Nanobody mutations against zebrafish Lrrc39

The target is leucine-rich repeat-containing protein 39 (Lrrc39) from Danio rerio.

Target sequence: MTGVTVCCGTVNSIKALWETRIKKTKDDLKKEKEQKDRRAVGRLTGAWEDRIILAKLKEKIVTEEGRVILRIEKEEWKTLPPALVQLSQIQEWQLHRIGLQRIPRFISSFQSLIVLDLSRNSVTEIPKEIGKLTRLRELLLSYNRVSYVPEELGCCENLEKLELAMNRDLDELPTQLSNLKKLSHLDLSMNQFTTIPDCVVNLPSLEWLDMGSNILETLPDNIHRMEKLHTLWLPRNELEYLPDNISRMKSLDTLVLSKNKLRDIPPLMEGMSNLRFVNFRDNPLTYDVTLPDLNEDVEEEENDREMFGREFMNFYIQEARKRGSQNFTSVLNVMLEGVSETA

Starting nanobody, numbered sequentially along the chain: EVQVVESGGGLVQPGGSLRLSCAASGFTFSSGKYAMAWYRQAPGNQHERVAIISSKGNTNYRDSVKGRFTISRDNAKNTGYLQMNSLKSEDTAVYYCATKYYSETGKRPELDYWGQGTQVTVSS

Predicted complex (target, then binder):
């Protein structure tokens, strides 16, 4: 479950009250500033503009559950102004659909950042300065244009969640990503990965991995090294077979393999007692197998039917074993019949 | 709309070489923002991916062709290549070039564009 809770339902009413108070404070500060500027000799035009920009940014700050949050949504900010550095106590950036084109290098000044959520922007690169954010727990950059991940991300030793879905060109990760000892949630879906990178397999705490809608043809033989992985999403790839060692993934609860090119299911997967949901739909499996229908009048187990993929998997494996024996027997009978006829 | 055209197929003796080309056209954004792959299909078999090259040049190969085939691309010309060396009779197939592309709207599925295929025949 997420560690961040937003209190909906009363946000607009509270926002209106804050906006009124902010406006009044802003007007008072502006009058005070004007008095001071009249006393000062030829002051900087840039300083005035910075104060206006800073006042606008202060209007975007909210406090929720003891966290100081910069929240901007659906308002154009292609770049973030340097004046933002004066608010370095901010703990969360929640900047959605603002057209942001780059993460500023001054991000390193925000040493209190725990959450950096820049989902659905136009960010093209993650600056190496990201590595200075040692308190960062969540980096959310899905639906951007990131094509490279800097090795310095491996310095974010407290990172728990990394989302890079739908960045289109992303196809590799730096080996230093394996230094993220607390990373438990990784979303790399809708990119151009051809394999699961070794650094991902070597993440010691990873519990949740999505690599759906990539171009995977195989999985690494050492995938069982992902001992804490509970959930593995791999739909819409080009997987032709699964490594036998997948059966050794002891913590795996959920495995989604829909819309791949799998021809068979490894028989040892029958022994995966923790696997509760497995989805093999839309794969060219060698044998056509249909589970017996349930009586339509029995609805008691619909929630349990969400595990129907495991039942299907086990039934498939047993039928493949049986039909494989029947095919061998038929071939043997034809061979034996041929020998009898020659005798 | 996007069009893909393969060329370079033909008849070759075992141990010989061929170079396949894949010309892609009709992309509405900067060239090279797609993955290029070569697939092959022998009669009675399913398509199998032979090699793929990402938009940034990262490659992956089917085990049966590693060391013998090399995929490359010229992004300025929107053209991909498959250099096939040390050809074997098992490499006989129709070879298809395909591109994989993600819409900027973020909606899936992938936009796959395939050519008509080019025949490669390896026989003595």
């Amino acid at each position: 479950m997420t560690g961040v809770t937003v209190c909906c339902g009363t946000v607009n009413s509270i926002k209106a009250l804050w906006e009124t108070r902010i406006k009044k404070t802003k007007d008072d500060l502006k009058k005070e500033k004007e008095q001071k500027d009249r006393r000062a000799v030829g002051r900087l035009t840039g300083a005035w503009e910075d104060r206006i920009i800073l006042a606008k940014l202060k209007e975007k700050i909210v406090t929720e559950e003891g966290r100081v949050i910069l929240r901007i949504e659906k308002e154009e900010w292609k770049t973030l102004p340097p004046a933002l550095v004066q608010l370095s106590q901010i703990q969360e950036w929640q900047l959605h659909r603002i057209g942001l084109q780059r993460i500023p290098r001054f991000i390193s000044s925000f040493q209190s950042l725990i959450v950096l959520d820049l989902s659905r922007n136009s960010v093209t690169e993650i600056p190496k300065e990201i590595g200075k954010l040692t308190r960062l727990r969540e980096l959310l950059l899905s639906y951007n244009r990131v094509s490279y991940v800097p090795e310095e991300l491996g310095c974010c030793e407290n990172l728990e969640k990394l989302e890079l879905a739908m960045n289109r060109d992303l196809d590799e990760l730096p080996t230093q990503l394996s230094n993220l000892k607390k990373l438990s949630h990784l979303d790399l879906s809708m990119n151009q990965f051809t394999t699961i990178p070794d650094c991902v397999v070597n993440l010691p705490s990873l519990e949740w991995l999505d690599m759906g809608s990539n171009i995977l043809e195989t999985l690494p033989d050492n995938i069982h090294r992902m001992e804490k992985l509970h959930t593995l999403w791999l739909p819409r790839n080009e997987l032709e077979y699964l490594p036998d060692n997948i059966s050794r993934m002891k913590s795996l609860d959920t495995l989604v393999l829909s819309k791949n090119k799998l021809r068979d299911i490894p028989p040892l997967m029958e022994g995966m007692s923790n696997l509760r949901f497995v989805n093999f739909r839309d794969n060219p499996l060698t044998y056509d197998v249909t589970l017996p229908d349930l009586n339509e009048d029995v609805e008691e187990e619909e929630n349990d039917r969400e595990m129907f993929g495991r039942e299907f998997m086990n039934f498939y494996i047993q039928e493949a074993r049986k039909r494989g024996s029947q095919n061998f027997t038929s071939v043997l009978n034809v061979m034996l019949e041929g020998v009898s006829e020659t005798a | 709309e996007v069009q893909v055209v393969e060329s370079g197929g033909g008849l070759v003796q075992p141990g010989g070489s061929l170079r396949l080309s894949c010309a892609a056209s009709g992309f509405t954004f900067s060239s090279g923002k797609y993955a290029m792959a070569w697939y092959r299909q022998a009669p009675g078999n399913q398509h199998e991916r032979v090699a793929i090259i990402s938009s940034k040049g990262n490659t992956n190969y089917r085990d049966s062709v590693k060391g013998r085939f090399t995929i490359s691309r010229d992004n300025a010309k929107n053209t991909g290549y498959l250099q096939m060396n040390s050809l074997k009779s098992e490499d006989t197939a129709v070879y298809y070039c395909a591109t994989k592309y993600y819409s900027e709207t973020g909606k899936r599925p992938e936009l796959d564009y395939w050519g008509q295929g080019t025949q490669v025949t390896v026989s003595s």

All structures and outcomes here are computed predictions, and none has been checked by experiment.

What does S54N do to the starting nanobody? S54, in CDR2, rests against the target's D171 and hydrogen bonds to it.

Result: The mutation is predicted to be strongly deleterious, and the starting design remains the current lead. The candidate cannot be placed reliably on the target, so its contacts are unknown. The longer amide may not fit where the small hydroxyl sits.

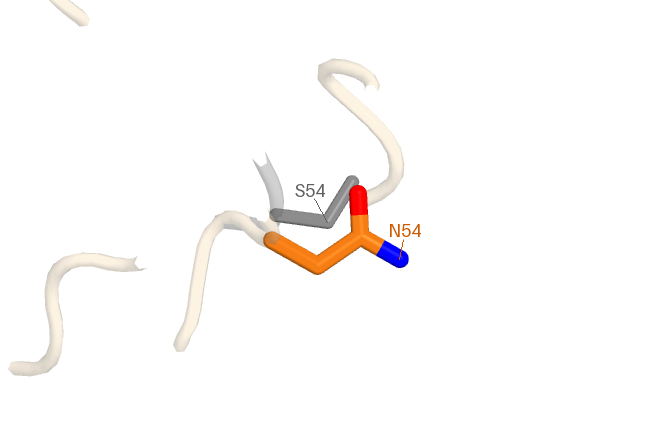
S54N, with the previous binder overlaid on the new pose, the old side chain gray and the new one orange; target residues are blue in close-ups, but none is near enough to draw here. Here and below, any dashes link polar atoms that lie close in one sampled model; the text follows the consensus of the predictions, so the two can differ.

How does the neighboring CDR2 mutation S55Y fare? S55 hydrogen bonds to target D169 and, through its own backbone, to target Q192.

Result: This candidate is expected to be a much weaker binder and is set aside. No dependable pose emerges, perhaps because an aromatic ring is too bulky for this polar spot.

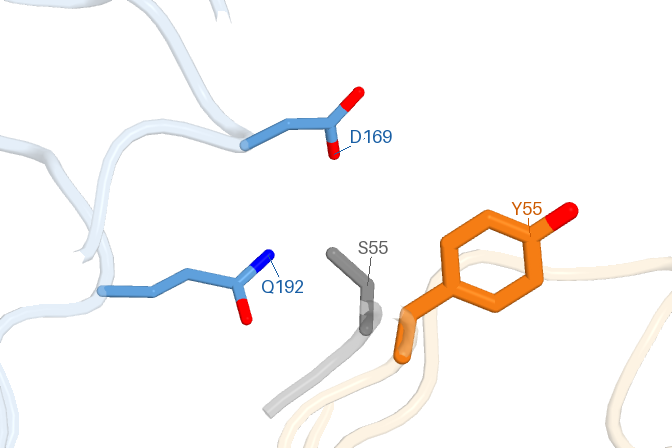
S55Y, shown with target residues D169 and Q192.

What happens with N58Y, also in CDR2? N58 lies against target D171 and forms a hydrogen bond with it.

Result: The change is predicted to be neutral, so N58 stays. The tyrosine gives up the hydrogen bond and leans on target D171 and E172. The added surface contact may roughly offset the lost bond.

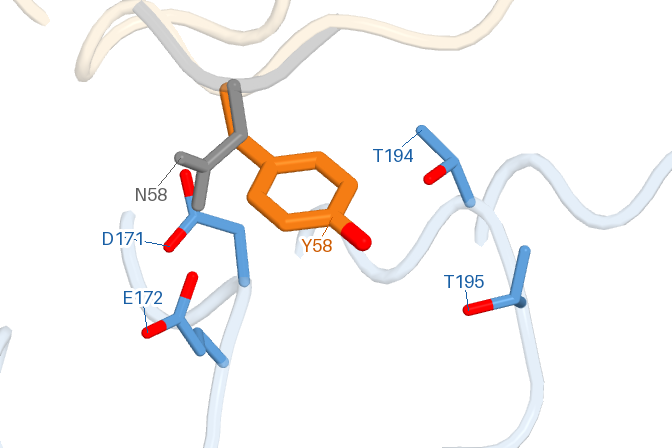
N58Y, with target residues D171, E172, T194 and T195.

How does S54T compare with the current lead? It adds a methyl group to the CDR2 serine that touches and hydrogen bonds to target D171.

Result: S54T is computed to be favorable, and this candidate becomes the current lead. Threonine keeps the bond to D171 and now contacts target Q192. The likely benefit is that it fills a little more space while preserving the hydroxyl.

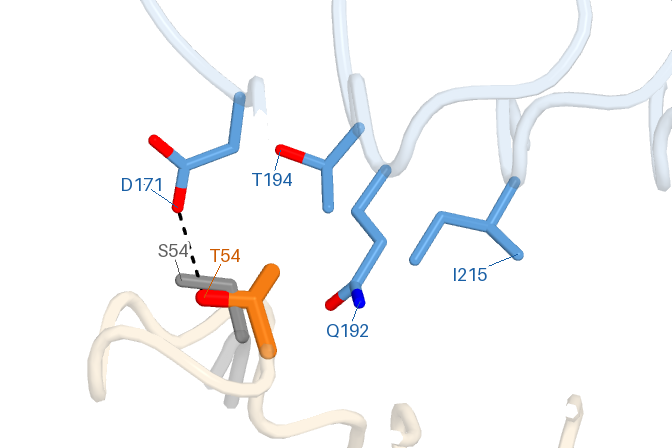
S54T, with target residues D171, Q192, T194 and I215.

What follows from T54Q? Glutamine replaces the threonine that bonds to target D171 and sits against target Q192.

Result: The calculation heavily disfavors it, and T54 is retained. There is no trustworthy pose to inspect. Taken with S54N, this suggests that polarity alone is not enough, and that the position needs a short side chain with a hydroxyl.

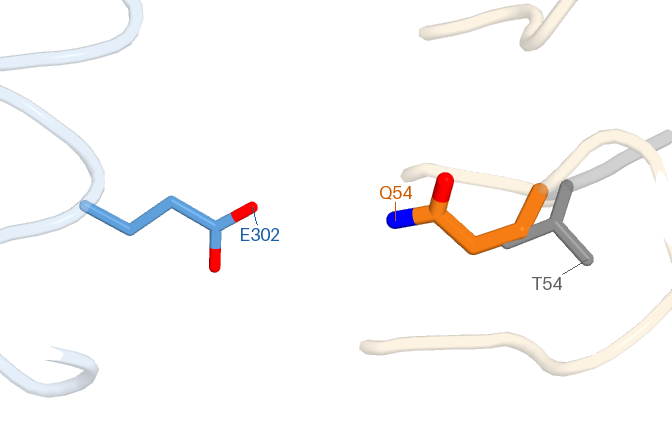
T54Q, with the previous binder overlaid on the new pose and target residue E302 drawn.

What is the effect of Y102K, in CDR3? In the current lead, Y102 lies against target R168 and hydrogen bonds to it through the nanobody's backbone.

Result: The candidate is expected to be a stronger binder and takes over as the current lead. K102 runs along target M190 and N191 and hydrogen bonds to the backbone of target S213. Nanobody E104 also gains contact with target M166, and nanobody E110 bonds to S213. A flexible lysine may let CDR3 settle more closely onto these target loops.

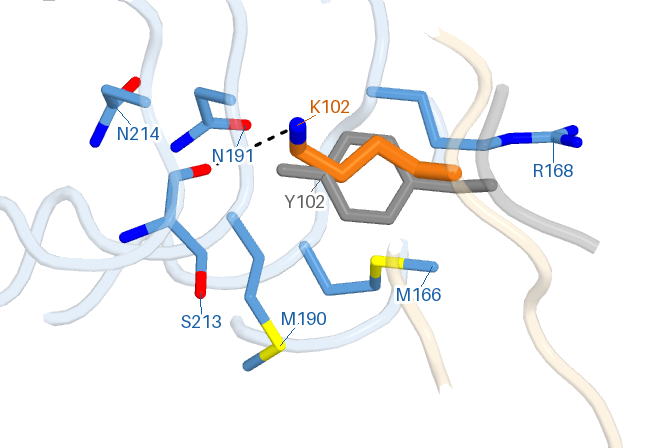
Y102K, with target residues M166, R168, M190, N191, S213 and N214.

What about K107W, further along CDR3? K107 has no consistent contact with the target.

Result: Predicted to be beneficial, K107W joins S54T and Y102K in the current lead. The tryptophan spreads across target Q192, S213, N214 and I215. It hydrogen bonds to the backbones of target N191 and S213, and its own backbone also bonds to S213. This new patch appears to outweigh the loss of salt bridges from nanobody K33 to target D169 and from nanobody R49 to target E217.

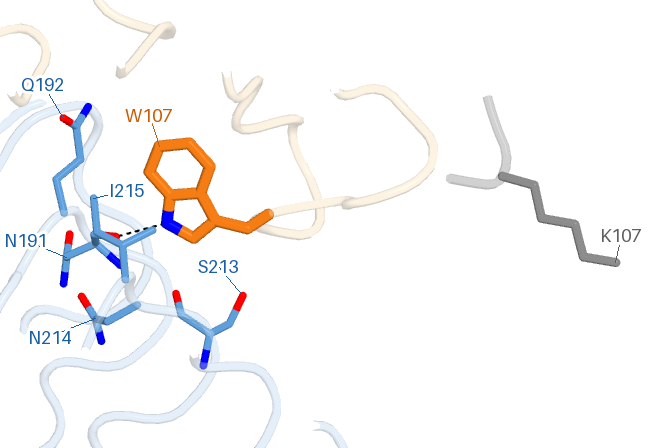
K107W, with the previous binder overlaid on the new pose, beside target residues N191, Q192, S213, N214 and I215.

What does K33S do in CDR1? In the current lead, K33 no longer has a steady partner on the target.

Result: The calculation neither favors nor disfavors it, and it is not carried forward. Serine hydrogen bonds to target Q192 and the backbone of target R168. Losses elsewhere may cancel these gains: nanobody I52 leaves target T194, and nanobody W107 loses its bond to the backbone of target S213.

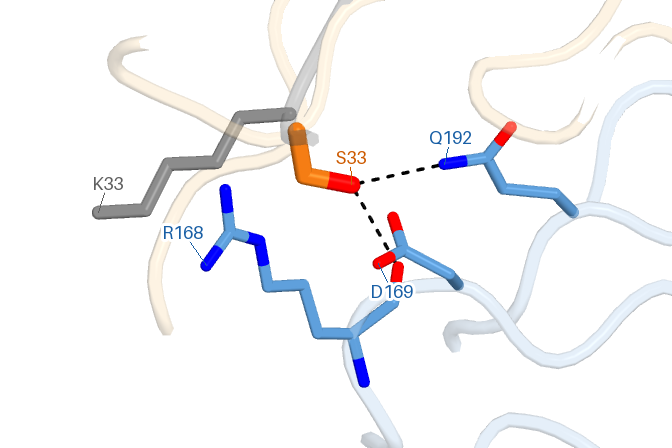
K33S, with target residues R168, D169 and Q192.

How does T54L fare? The CDR2 threonine now touches target D171 and Q192 and still hydrogen bonds to D171.

Result: Leucine is computed to be highly unfavorable, so the current lead stands. It touches D171 but cannot hydrogen bond to it, and nearby nanobody I52 loses contact with target T194 and I215. A larger, nonpolar group probably deprives the carboxylate of a partner and shifts CDR2.

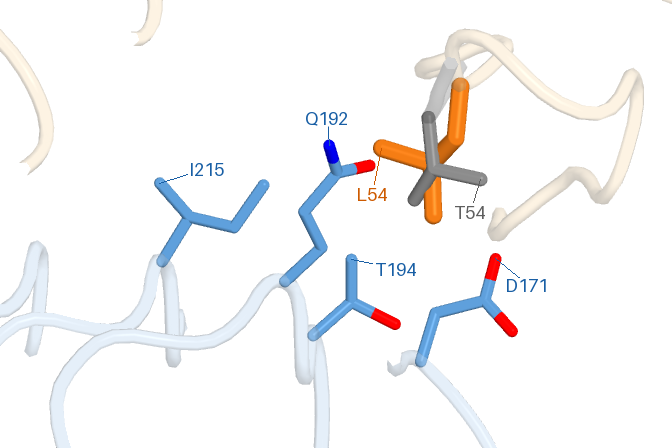
T54L, with target residues D171, Q192, T194 and I215.

What comes of K33E? It reverses the charge of the CDR1 lysine, which makes no lasting target contact.

Result: This candidate is expected to be a weaker binder and is dropped. E33 does form a salt bridge with target R168, but nanobody K102 loses its bond to that residue's backbone. The backbone of nanobody W107 also loses its bond to target S213, and nanobody Y39 no longer rests on target E238. The new charge pair may cost more in disturbed contacts than it returns.

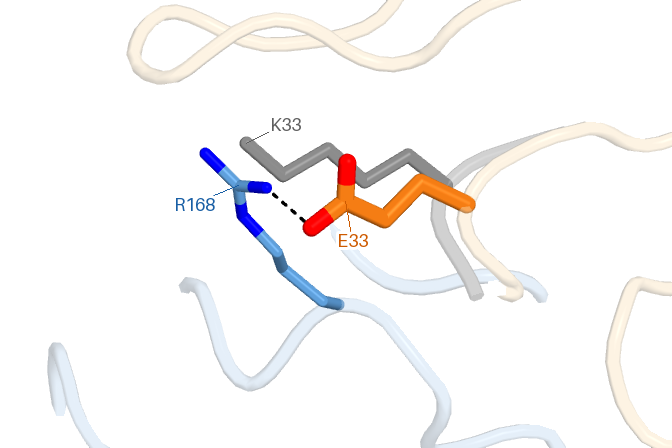
K33E, shown with target residue R168.

What about K33T? Here a small, branched side chain with a hydroxyl replaces the same unengaged lysine.

Result: K33T is slightly favored by the calculation and enters the current lead. Threonine hydrogen bonds to target R168 and nestles against both R168 and target Q192. Nanobody S55 regains its bond to target D169, and nanobody K56 pairs with target E172. Those last contacts also appear with K33E, so the small advantage more likely reflects threonine's own fit, with a methyl group that serine lacks.

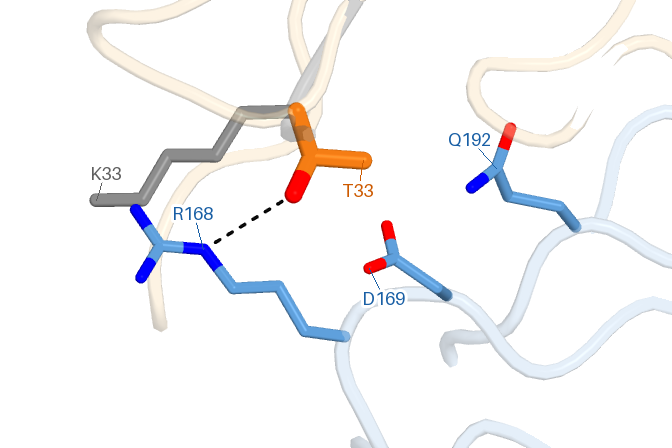
K33T, with target residues R168, D169 and Q192.

What does T105L change? T105, in CDR3, only grazes target M190.

Result: The mutation is predicted to be neutral, and T105 is kept. Leucine merely brushes target M190 and S213, probably burying too little surface to matter. New contacts elsewhere, including nanobody R108 against target R236, bring no clear net gain.

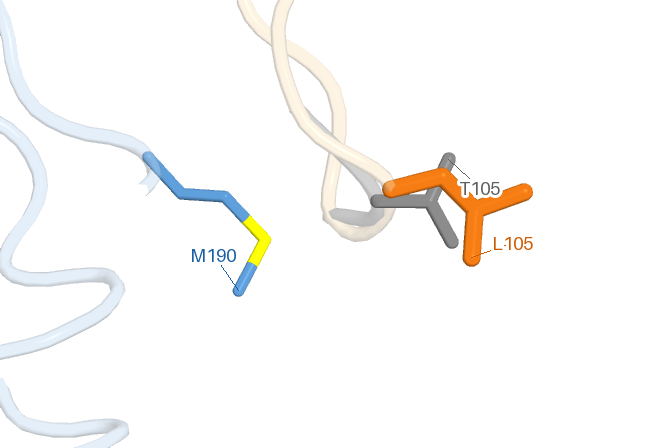
T105L, shown with target residue M190.

How does Y61V compare with the current lead? Y61, in CDR2, makes only glancing contact with target E217.

Result: Binding is expected to be about the same, and the current lead is unchanged. Valine has no steady target contact, which suggests that the tyrosine ring contributes little to the interface.

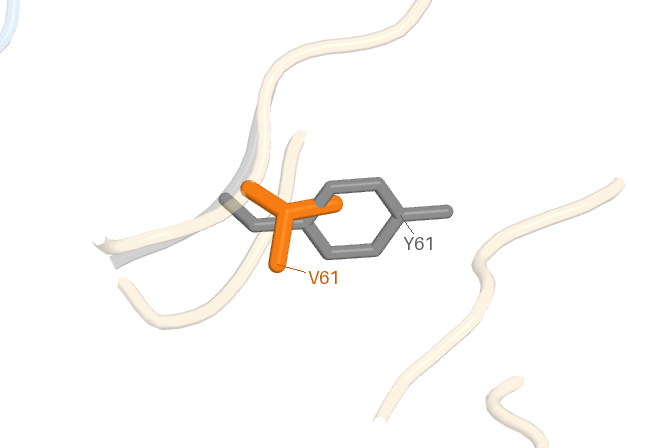
Y61V, with no target residue near enough to draw.

What is the effect of S103L? This CDR3 serine lightly brushes target M166.

Result: S103L is computed to be strongly unfavorable and is not adopted. Leucine's contact with M166 is just as faint, so its own contacts do not explain the drop. Nanobody K102 loses its bond to the backbone of target M190, and nanobody T33 loses contact with target Q192, hinting at a change in CDR3 shape.

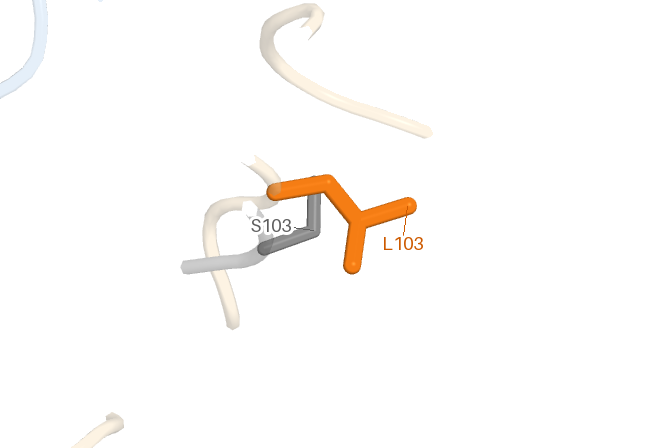
S103L, with no target residue close enough to be shown.

The best candidate overall carries K33T, S54T, Y102K and K107W. It is expected to be a much stronger binder than the starting nanobody, and its interface is predicted with confidence.

Final sequence: EVQVVESGGGLVQPGGSLRLSCAASGFTFSSGTYAMAWYRQAPGNQHERVAIITSKGNTNYRDSVKGRFTISRDNAKNTGYLQMNSLKSEDTAVYYCATKYKSETGWRPELDYWGQGTQVTVSS

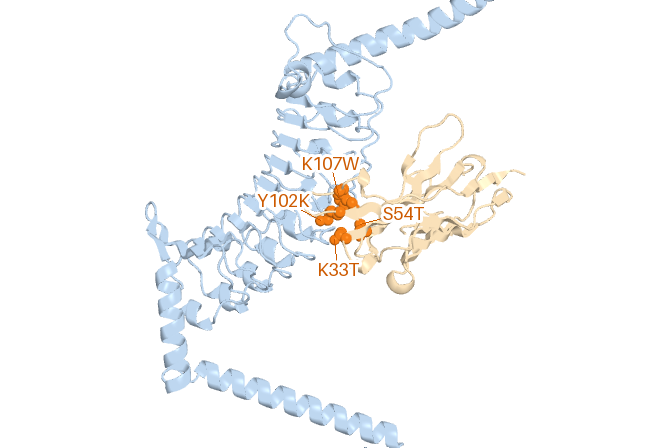
The final complex, with the target pale blue, the nanobody pale orange and the side chains that differ from the start as orange spheres.

Against this target, the predictions favor a polar CDR2 facing the acidic loop formed by target D169, D171 and E172. Nanobody position 54 does best with threonine, which bonds to D171 while touching target Q192. Nanobody S55 and N58 add hydrogen bonds there, and K56 supplies positive charge. In CDR3, they favor lysine at 102 along target R168, M190 and N191, and tryptophan at 107 across target Q192 and S213 to I215. Threonine at CDR1 position 33 adds a little. Nanobody Y39, R49, R62 and K100 meet a second acidic patch at target E217, E238 and E240, although no candidate tests them.

The predictions argue against amides or leucine at nanobody position 54, tyrosine at 55, leucine at 103 and glutamate at 33. The substitutions tried at 58, 61 and 105 are tolerated but bring no computed advantage.